The target is colipase-like protein 2.

Target sequence: MAAALALVAGILAGAGLPRWSALPHFKKSITDRCFHHSECFSGCCLLDLDSGGAFCAPRARRTMICLPQTKGAVNIICPCRVGLTCISEDLMCSRRCHII

Starting minibinder sequence: SPPPSAEQVISLVRGIFEDHFSDKELREKYFANAAKAIRELRAKGSPIKRLAIEEDSPDLHKVYIFYRPPGASGDLELLMLLRNGNLIRQKIEQ

Folding the sequences together gives this model.
Amino acid sequence: MAAALALVAGILAGAGLPRWSALPHFKKSITDRCFHHSECFSGCCLLDLDSGGAFCAPRARRTMICLPQTKGAVNIICPCRVGLTCISEDLMCSRRCHII
Amino acid sequence: SPPPSAEQVISLVRGIFEDHFSDKELREKYFANAAKAIRELRAKGSPIKRLAIEEDSPDLHKVYIFYRPPGASGDLELLMLLRNGNLIRQKIEQ
Repeated sequence: MAAALALVAGILAGAGLPRWSALPHFKKSITDRCFHHSECFSGCCLLDLDSGGAFCAPRARRTMICLPQTKGAVNIICPCRVGLTCISEDLMCSRRCHII
Repeated sequence: SPPPSAEQVISLVRGIFEDHFSDKELREKYFANAAKAIRELRAKGSPIKRLAIEEDSPDLHKVYIFYRPPGASGDLELLMLLRNGNLIRQKIEQ
């Protein structure tokens, strides 16, 4: 009985479950440090060359500069929000988000 | 924390080019153009915020360099148009 209670107390003290596994759908918020875009609620893990790191960032809104979702881990420019298309007006313009 | 050195920024940018281009010869030519632009902007006191590469066609690429001039209220964009390893044109836009 004492050994069983000690084992239960050890399990209840967090010995049996990692913190991460208790939040299986947890994703990172805007400004959180990230290493892959899948870590972010936004789906964008934006590299900031000025800091040397990557951080979860919002998807591009209408008129904002954009690229398609990266096939790599880290975004260099965020993709558009759902309902927008990422196109450029001509060769010498950056791609921007437009209403479909 | 302190801002990265020019060499640290260029090292990160090399990683971006390595991820984007598998052709080593083409990659090194385009990277050299980007690195030169970065050194010039940093020498004028402009931190580099982002860099992006877009393929318009197999032989035509755009490199976007986002930077903040001293005292500016926002970032500027240097667009470099690159073809067959060569810088064709560049311009600055908001």

Every structure and every effect on binding described here is a computational prediction, not a measurement.

## Candidate 1: Pro47→Arg

Pro47, on the binder's first strand, only grazes target Asp50. Carrying Pro47→Arg, the binder is predicted to bind better than the starting design. Arg47 lies against Asp50 and forms a salt bridge with it, a pairing of opposite charges that probably explains the gain. Elsewhere, binder Val9 meets target Leu49, while binder Glu93 loses its hydrogen bond to the backbone of target Ser94. This candidate becomes the parent, the best design so far, on which further swaps are made.

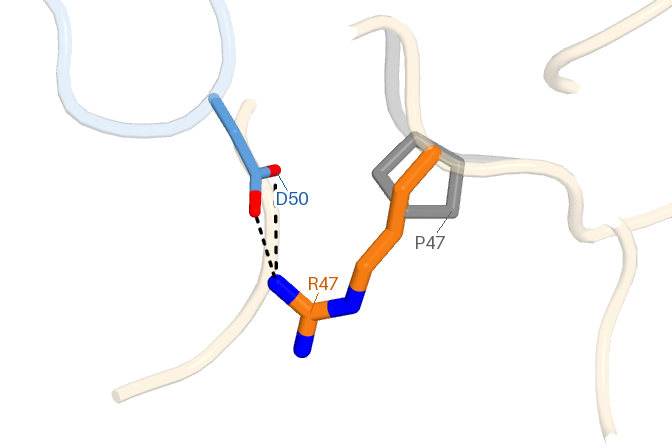
Pro47→Arg beside target Asp50, with the old side chain in gray, the new one in orange and the target residue in blue. In every panel, a dashed line is a polar contact in that particular model; the text counts only contacts that most of the models share.

## Candidate 2: Leu81→Ala/Lys91→Phe

Binder Leu81, on the third strand, rests against target Leu91 and Met92. Binder Lys91, on the fourth, lies along Met92 and hydrogen-bonds to its backbone. I'd call Leu81→Ala/Lys91→Phe a predicted loser for binding, and the parent stays. Neither new residue keeps a steady hold on the target. Alanine is probably too short and phenylalanine's side chain cannot donate the hydrogen bond, but their shares of the loss cannot be separated.

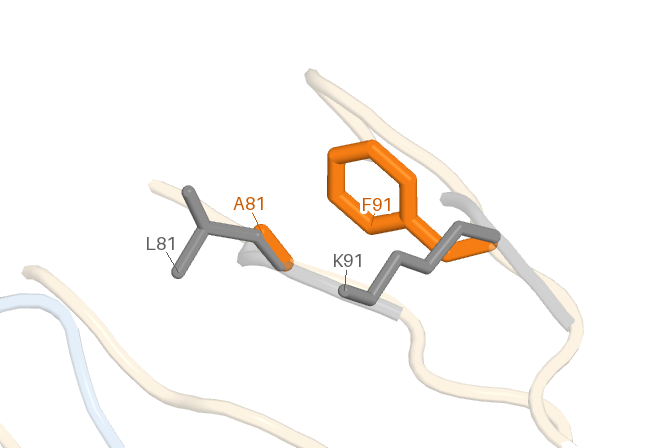
Leu81→Ala/Lys91→Phe, with the old binder laid onto the new pose and no target residue near enough to draw.

## Candidate 3: Gln90→Phe

Gln90, on the binder's fourth strand, has no lasting contact with the target. Introducing Gln90→Phe is expected to leave binding intact, so the parent is unchanged. The ring merely brushes target Met92, presumably burying too little surface to matter. Binder Arg50 also gains a hydrogen bond to the backbone of target Leu47, without evident benefit.

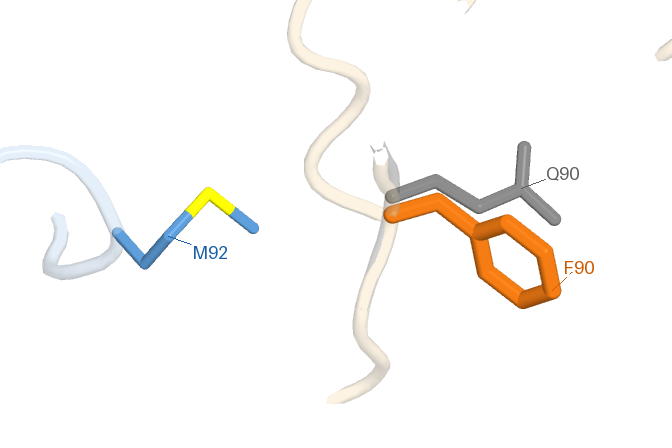
Gln90→Phe and target Met92.

## Candidate 4: Pro4→His/Gln90→Ile

Pro4, in the binder's opening loop, leans on target Asp50, whereas binder Gln90 has no steady partner. Carrying Pro4→His/Gln90→Ile, the binder is computed to bind like the parent, which is retained. His4 touches target Asp50 and Ser51 and hydrogen-bonds to the backbone of each, while Ile90 stays unengaged. Hydrogen bonds from a loop may do little more than replace bonds to water.

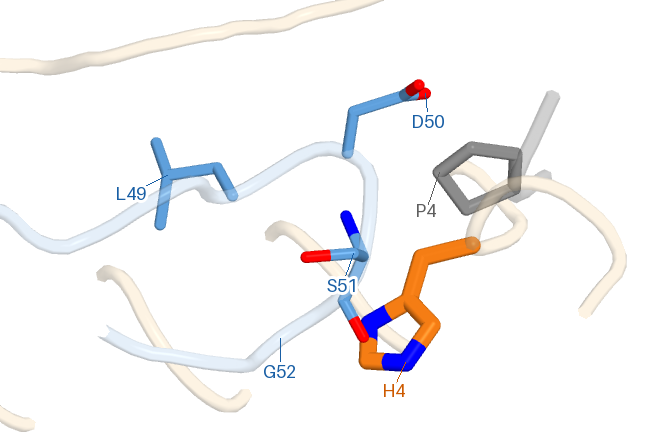
Pro4→His with target Leu49, Asp50, Ser51 and Gly52.

## Candidate 5: Leu51→Arg/Lys62→Arg

Binder Leu51, on the first strand, lightly touches target Leu49 and Ile76, and binder Lys62, on the second, hydrogen-bonds to the backbone of target Leu91. I'd call Leu51→Arg/Lys62→Arg a heavy loser for predicted binding, and the pair is dropped. The complex cannot be modelled reliably, so the new contacts are unknown. A charge at 51 may suit its nonpolar surroundings poorly, or arginine's broader tip may not fit where lysine's does.

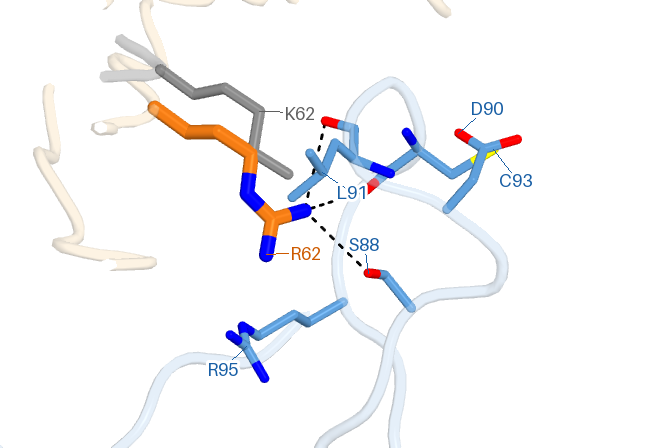
Lys62→Arg with target Ser88, Asp90, Leu91, Cys93 and Arg95.

## Candidate 6: Leu51→Val

Here binder Leu51, at the fringe of target Leu49 and Ile76, changes alone. Introducing Leu51→Val leaves predicted binding about where it is, and the parent stands. Valine settles against Leu49, apparently exchanging one modest hydrophobic contact for another of similar value.

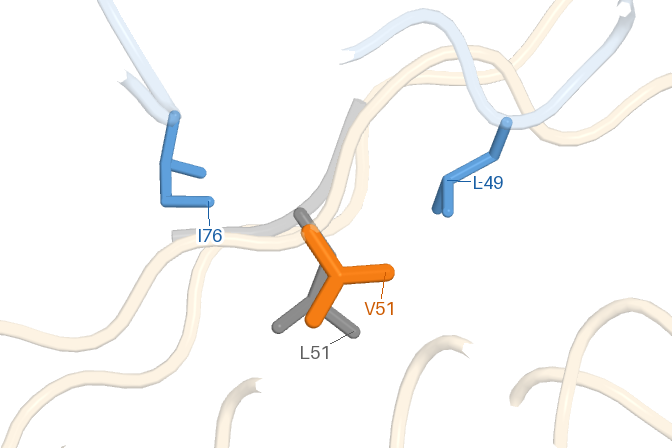
Leu51→Val near target Leu49 and Ile76.

## Candidate 7: Leu51→Met

The same binder leucine, with its faint contacts to target Leu49 and Ile76, gives way to a longer, unbranched side chain. Carrying Leu51→Met, the binder is predicted to bind like the parent, and leucine is kept. Methionine also rests against Leu49. With leucine, valine and methionine performing alike, the position seems tolerant of shape among medium-sized nonpolar residues.

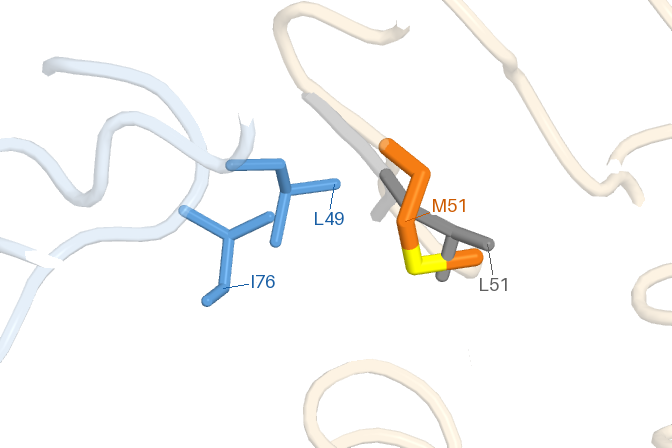
Leu51→Met near target Leu49 and Ile76.

## Candidate 8: Ser11→Ala/Asp56→Leu

Ser11, on the binder's first helix, makes no persistent target contact, while Asp56, on its first strand, sits against target Leu91. I'd call Ser11→Ala/Asp56→Leu neutral for modelled binding, so the parent remains. Ala11 is likewise unengaged, and Leu56 keeps the contact with Leu91. Binder Glu93 regains its bond to the backbone of target Ser94, but binder Leu60 loses touch with Leu91, which may offset the better hydrophobic match at 56.

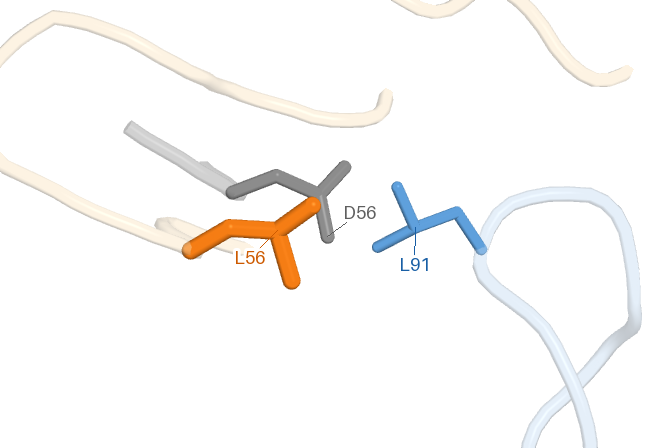
Asp56→Leu beside target Leu91.

## Candidate 9: Pro4→Asn/Arg47→Asn

Binder Pro4 and Arg47 both touch target Asp50, the arginine also forming a salt bridge. Introducing Pro4→Asn/Arg47→Asn is predicted to leave binding intact, and the pair is not carried forward. Asn47 still touches Asp50 but lacks the salt bridge. Asn4 touches it too, and hydrogen-bonds to the target backbone at Leu49 and Asp50. These bonds may compensate for the missing charge pair.

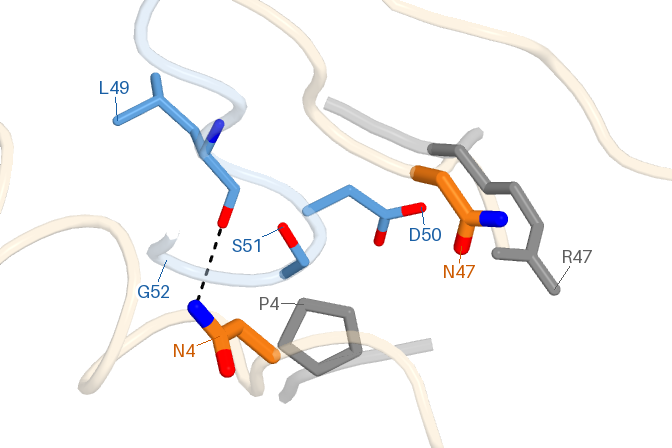
Pro4→Asn/Arg47→Asn with target Leu49, Asp50, Ser51 and Gly52.

## Candidate 10: Val9→Asn/Asp56→Leu

Binder Val9, on the first helix, lies against target Leu49, and binder Asp56 against target Leu91. I'd call Val9→Asn/Asp56→Leu a predicted winner for binding by a wide margin, and it becomes the parent. Asn9 hydrogen-bonds to the backbone of Leu49, and binder Ile48 now nestles against that leucine. Leu56 meets Leu91, with the same changes at binder Leu60 and Glu93 as in candidate 8. Since that candidate is neutral, the new bond from Asn9 is the likelier cause, although Asn9 is not tested alone and may need Leu56.

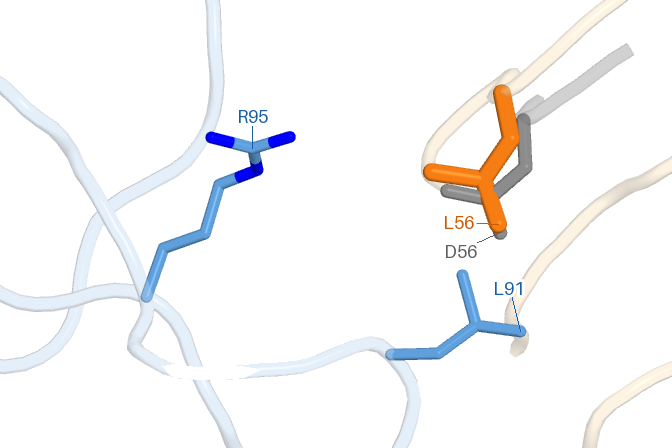
Asp56→Leu with target Leu91 and Arg95.

## Candidate 11: Arg89→Val

Arg89, on the binder's fourth strand, lies alongside target Met92. Carrying Arg89→Val, the binder is predicted to bind far worse than the parent, so arginine stays. Valine still touches Met92, and the contacts therefore do not explain the loss. Arginine's reach or charge may contribute something that a short, branched side chain cannot.

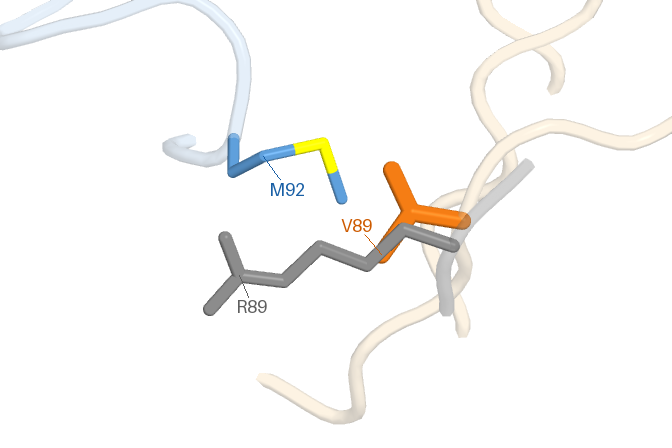
Arg89→Val beside target Met92.

## Candidate 12: Ile48→Lys/Lys62→Leu

Binder Ile48, on the first strand, touches target Leu49 and pairs backbone to backbone with target Asp50. Binder Lys62 hydrogen-bonds to the target backbone at Leu91 and Cys93. Introducing Ile48→Lys/Lys62→Leu is expected to lower binding sharply, and the parent is kept. No trustworthy arrangement of the complex emerges. Lysine at 48 would bring a charge to a hydrophobic contact, and leucine at 62 cannot make lysine's hydrogen bonds; either could be responsible.

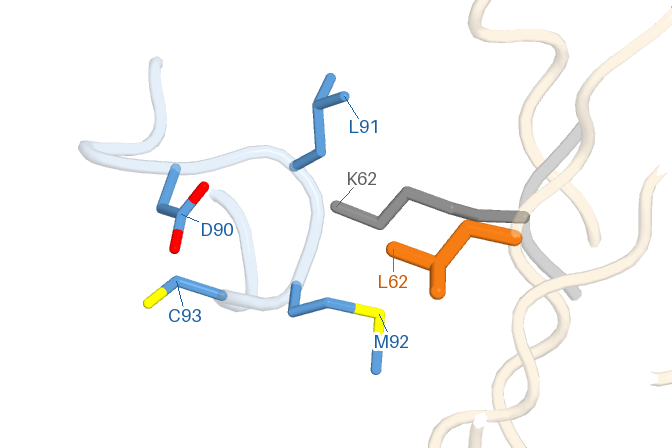
Lys62→Leu with target Asp90, Leu91, Met92 and Cys93.

## Candidate 13: Arg47→Glu/Arg50→Lys

On the binder's first strand, Arg47 forms its salt bridge with target Asp50, and Arg50 rests on target Leu46. I'd call Arg47→Glu/Arg50→Lys a loser for computed binding, and neither swap is kept. Glu47 puts a negative charge near Asp50, while Lys50 turns to target Ile76 and bonds to its backbone. Binder Pro4 loses its contact with Asp50, and binder Asn9 and Ile48 lose theirs with target Leu49. Repulsion plausibly loosens this region, though the swap at 50 may also contribute.

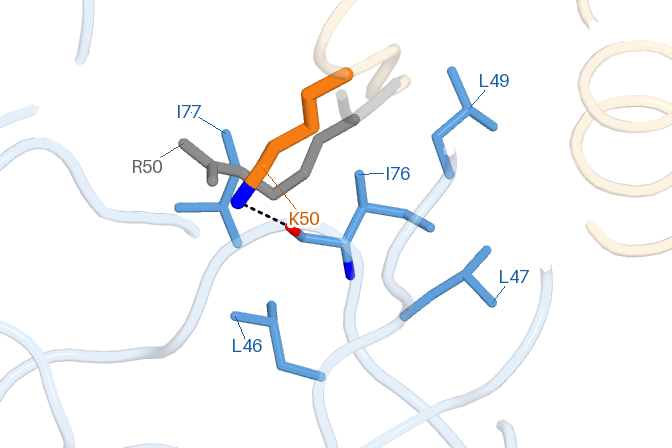
Arg50→Lys with target Leu46, Leu47, Leu49, Ile76 and Ile77.

## Candidate 14: Lys91→Ile

Binder Lys91 both touches target Met92 and hydrogen-bonds to its backbone. Carrying Lys91→Ile, the binder is modelled as binding worse than the parent, which stands. Isoleucine preserves the nonpolar contact but not the hydrogen bond. This suggests that lysine's amino group matters, in keeping with candidate 2, where phenylalanine also lacks it.

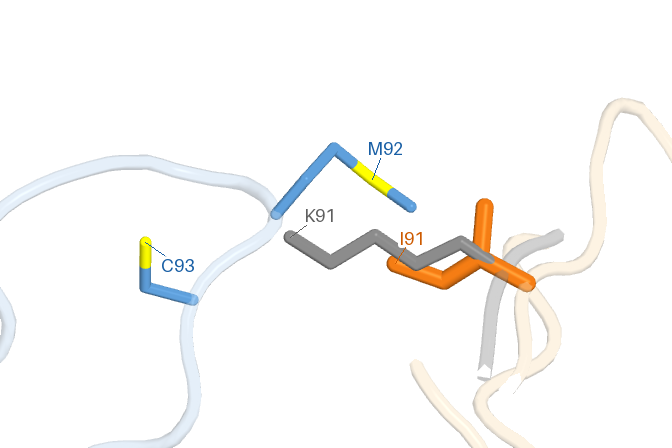
Lys91→Ile with target Met92 and Cys93.

## Candidate 15: Glu77→Val

Glu77, on the binder's third strand, just skims target Ile65 and Ser94. Introducing Glu77→Val is predicted to raise binding, and this candidate becomes the parent. Val77 sits against Ile65, now joined by binder Tyr64. Binder Lys62 and Leu79 also close on target Leu91 and Ser94, respectively. Valine favors strands and is probably a better neighbor for isoleucine than a carboxylate, which is costly to remove from water.

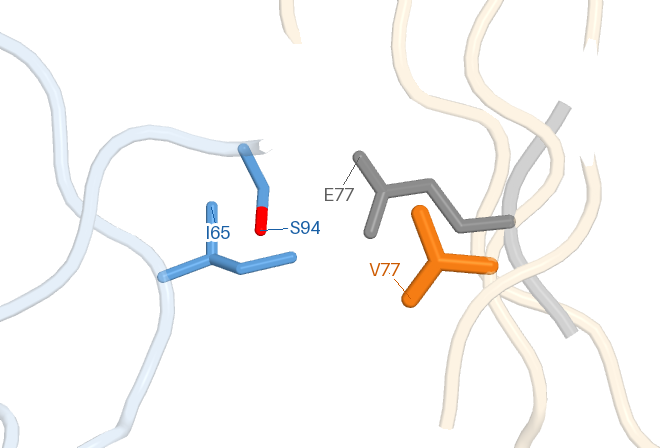
Glu77→Val with target Ile65 and Ser94.

## Candidate 16: Ile16→Val

Ile16, on the binder's first helix, fits against target Leu47 and Ile76. I'd call Ile16→Val a severe loser for predicted binding, and isoleucine is retained. Though only one carbon smaller, valine scarcely reaches either residue. Binder Ala52 gains contact with target Ile77, but binder Tyr64 and Val77 leave target Ile65, and binder Glu54 leaves target Pro68. Underfilling this spot may shift how the whole binder sits.

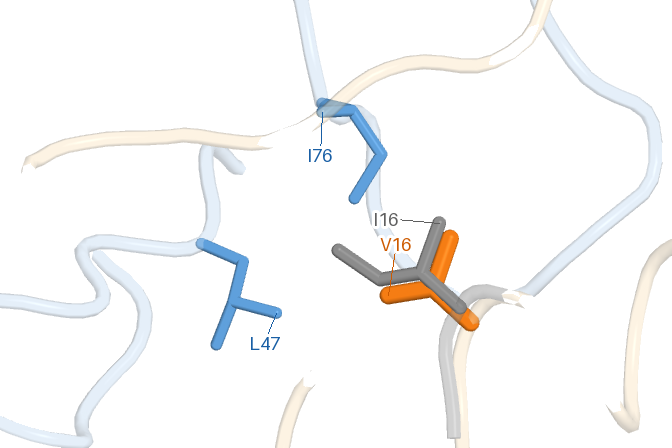
Ile16→Val with target Leu47 and Ile76.

## Candidate 17: Phe66→Ile

Phe66, on the binder's second strand, spans target Ile65 and Ile77. Carrying Phe66→Ile, the binder is expected to bind worse than the parent, so the swap is set aside. Ile66 reaches only Ile77, suggesting that the ring's breadth is needed to cover both. Binder Ala52 and Glu93 gain contacts with target Ile77 and Cys93, respectively, but binder Glu54 slips off target Pro68, and binder Leu56 and Lys62 no longer press against target Leu91.

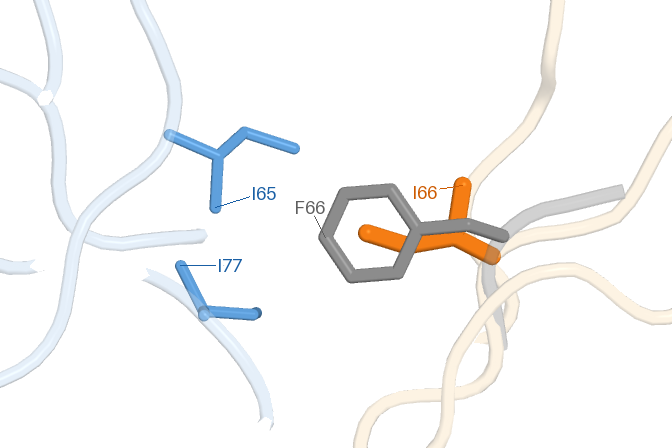
Phe66→Ile with target Ile65 and Ile77.

## Candidate 18: Arg50→Asn/Gln90→Ile

Binder Arg50 lies on target Leu46, and binder Gln90 grazes target Met92 in this parent. Introducing Arg50→Asn/Gln90→Ile is predicted to lower binding greatly, and the parent stays. Asn50 touches target Ile76 and hydrogen-bonds to the target backbone there and at Leu47, while Ile90 has no steady contact. Binder Val13, Lys62 and Leu79 lose their close fit against target Leu49, Leu91 and Ser94, respectively. Because candidate 4 tolerates Ile90, suspicion falls on position 50, though it is not isolated. As in candidate 13, new backbone bonds may not repay leaving Leu46.

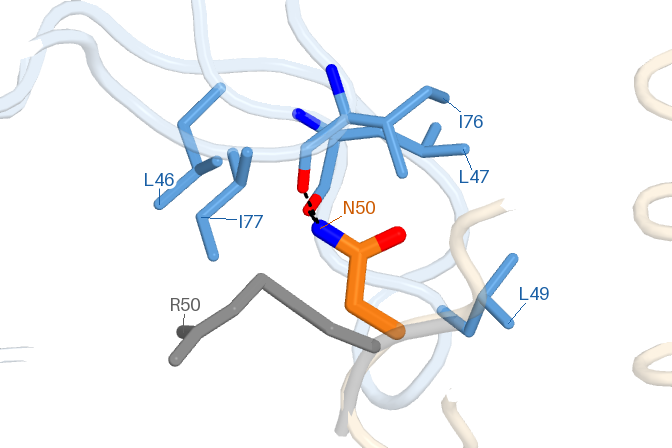
Arg50→Asn with target Leu46, Leu47, Leu49, Ile76 and Ile77.

## What the target wants from a binder

The best design of the series is candidate 15, which carries Val9→Asn/Pro47→Arg/Asp56→Leu/Glu77→Val. It is predicted to bind far better than the start, and its interface is modelled with confidence.

Final sequence: SPPPSAEQNISLVRGIFEDHFSDKELREKYFANAAKAIRELRAKGSRIKRLAIEELSPDLHKVYIFYRPPGASGDLVLLMLLRNGNLIRQKIEQ

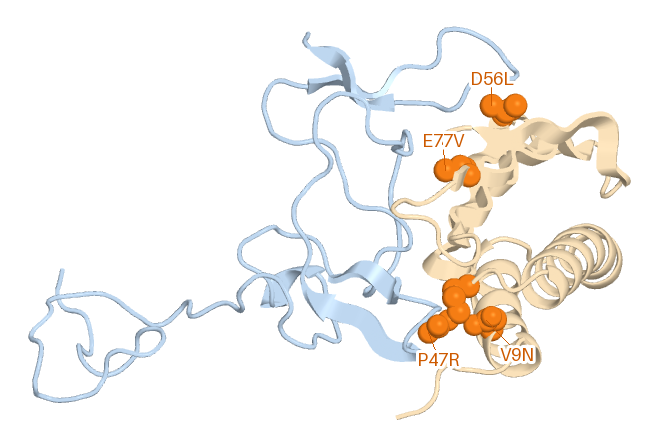
The final complex, with the target in pale blue, the binder in pale orange and the side chains that differ from the start as orange spheres.

The predictions favor well-fitted nonpolar side chains over the target's leucines and isoleucines. On the binder, this means isoleucine at 16 for target Leu47 and Ile76, phenylalanine at 66 for target Ile65 and Ile77, and valine rather than glutamate at 77 for Ile65. Binder Leu56 and Leu81 similarly cover target Leu91, although neither is tested alone.

They also favor polar groups that meet the target's backbone and charges. Around target Leu49 and Asp50, binder Ile48 and Lys49 pair with the backbone, Asn9 adds a hydrogen bond and Arg47 supplies the opposite charge. Along target Leu91 to Cys93, the preferred designs keep binder Lys62 and Lys91 as hydrogen-bond donors, with Arg89 beside target Met92. They also retain binder Arg50 against target Leu46. The evidence for positions 9, 48, 50 and 62 comes only from paired swaps, and position 49 is not varied.

The predictions argue against shrinking binder residues 16, 66 or 89, or removing the donor at 91. Less certainly, they disfavor an acid at 47, a charge at 48 or 51, and replacing Arg50 or Lys62. Nonpolar swaps at binder positions 51 and 90, and extra hydrogen bonds from position 4, bring no evident predicted gain.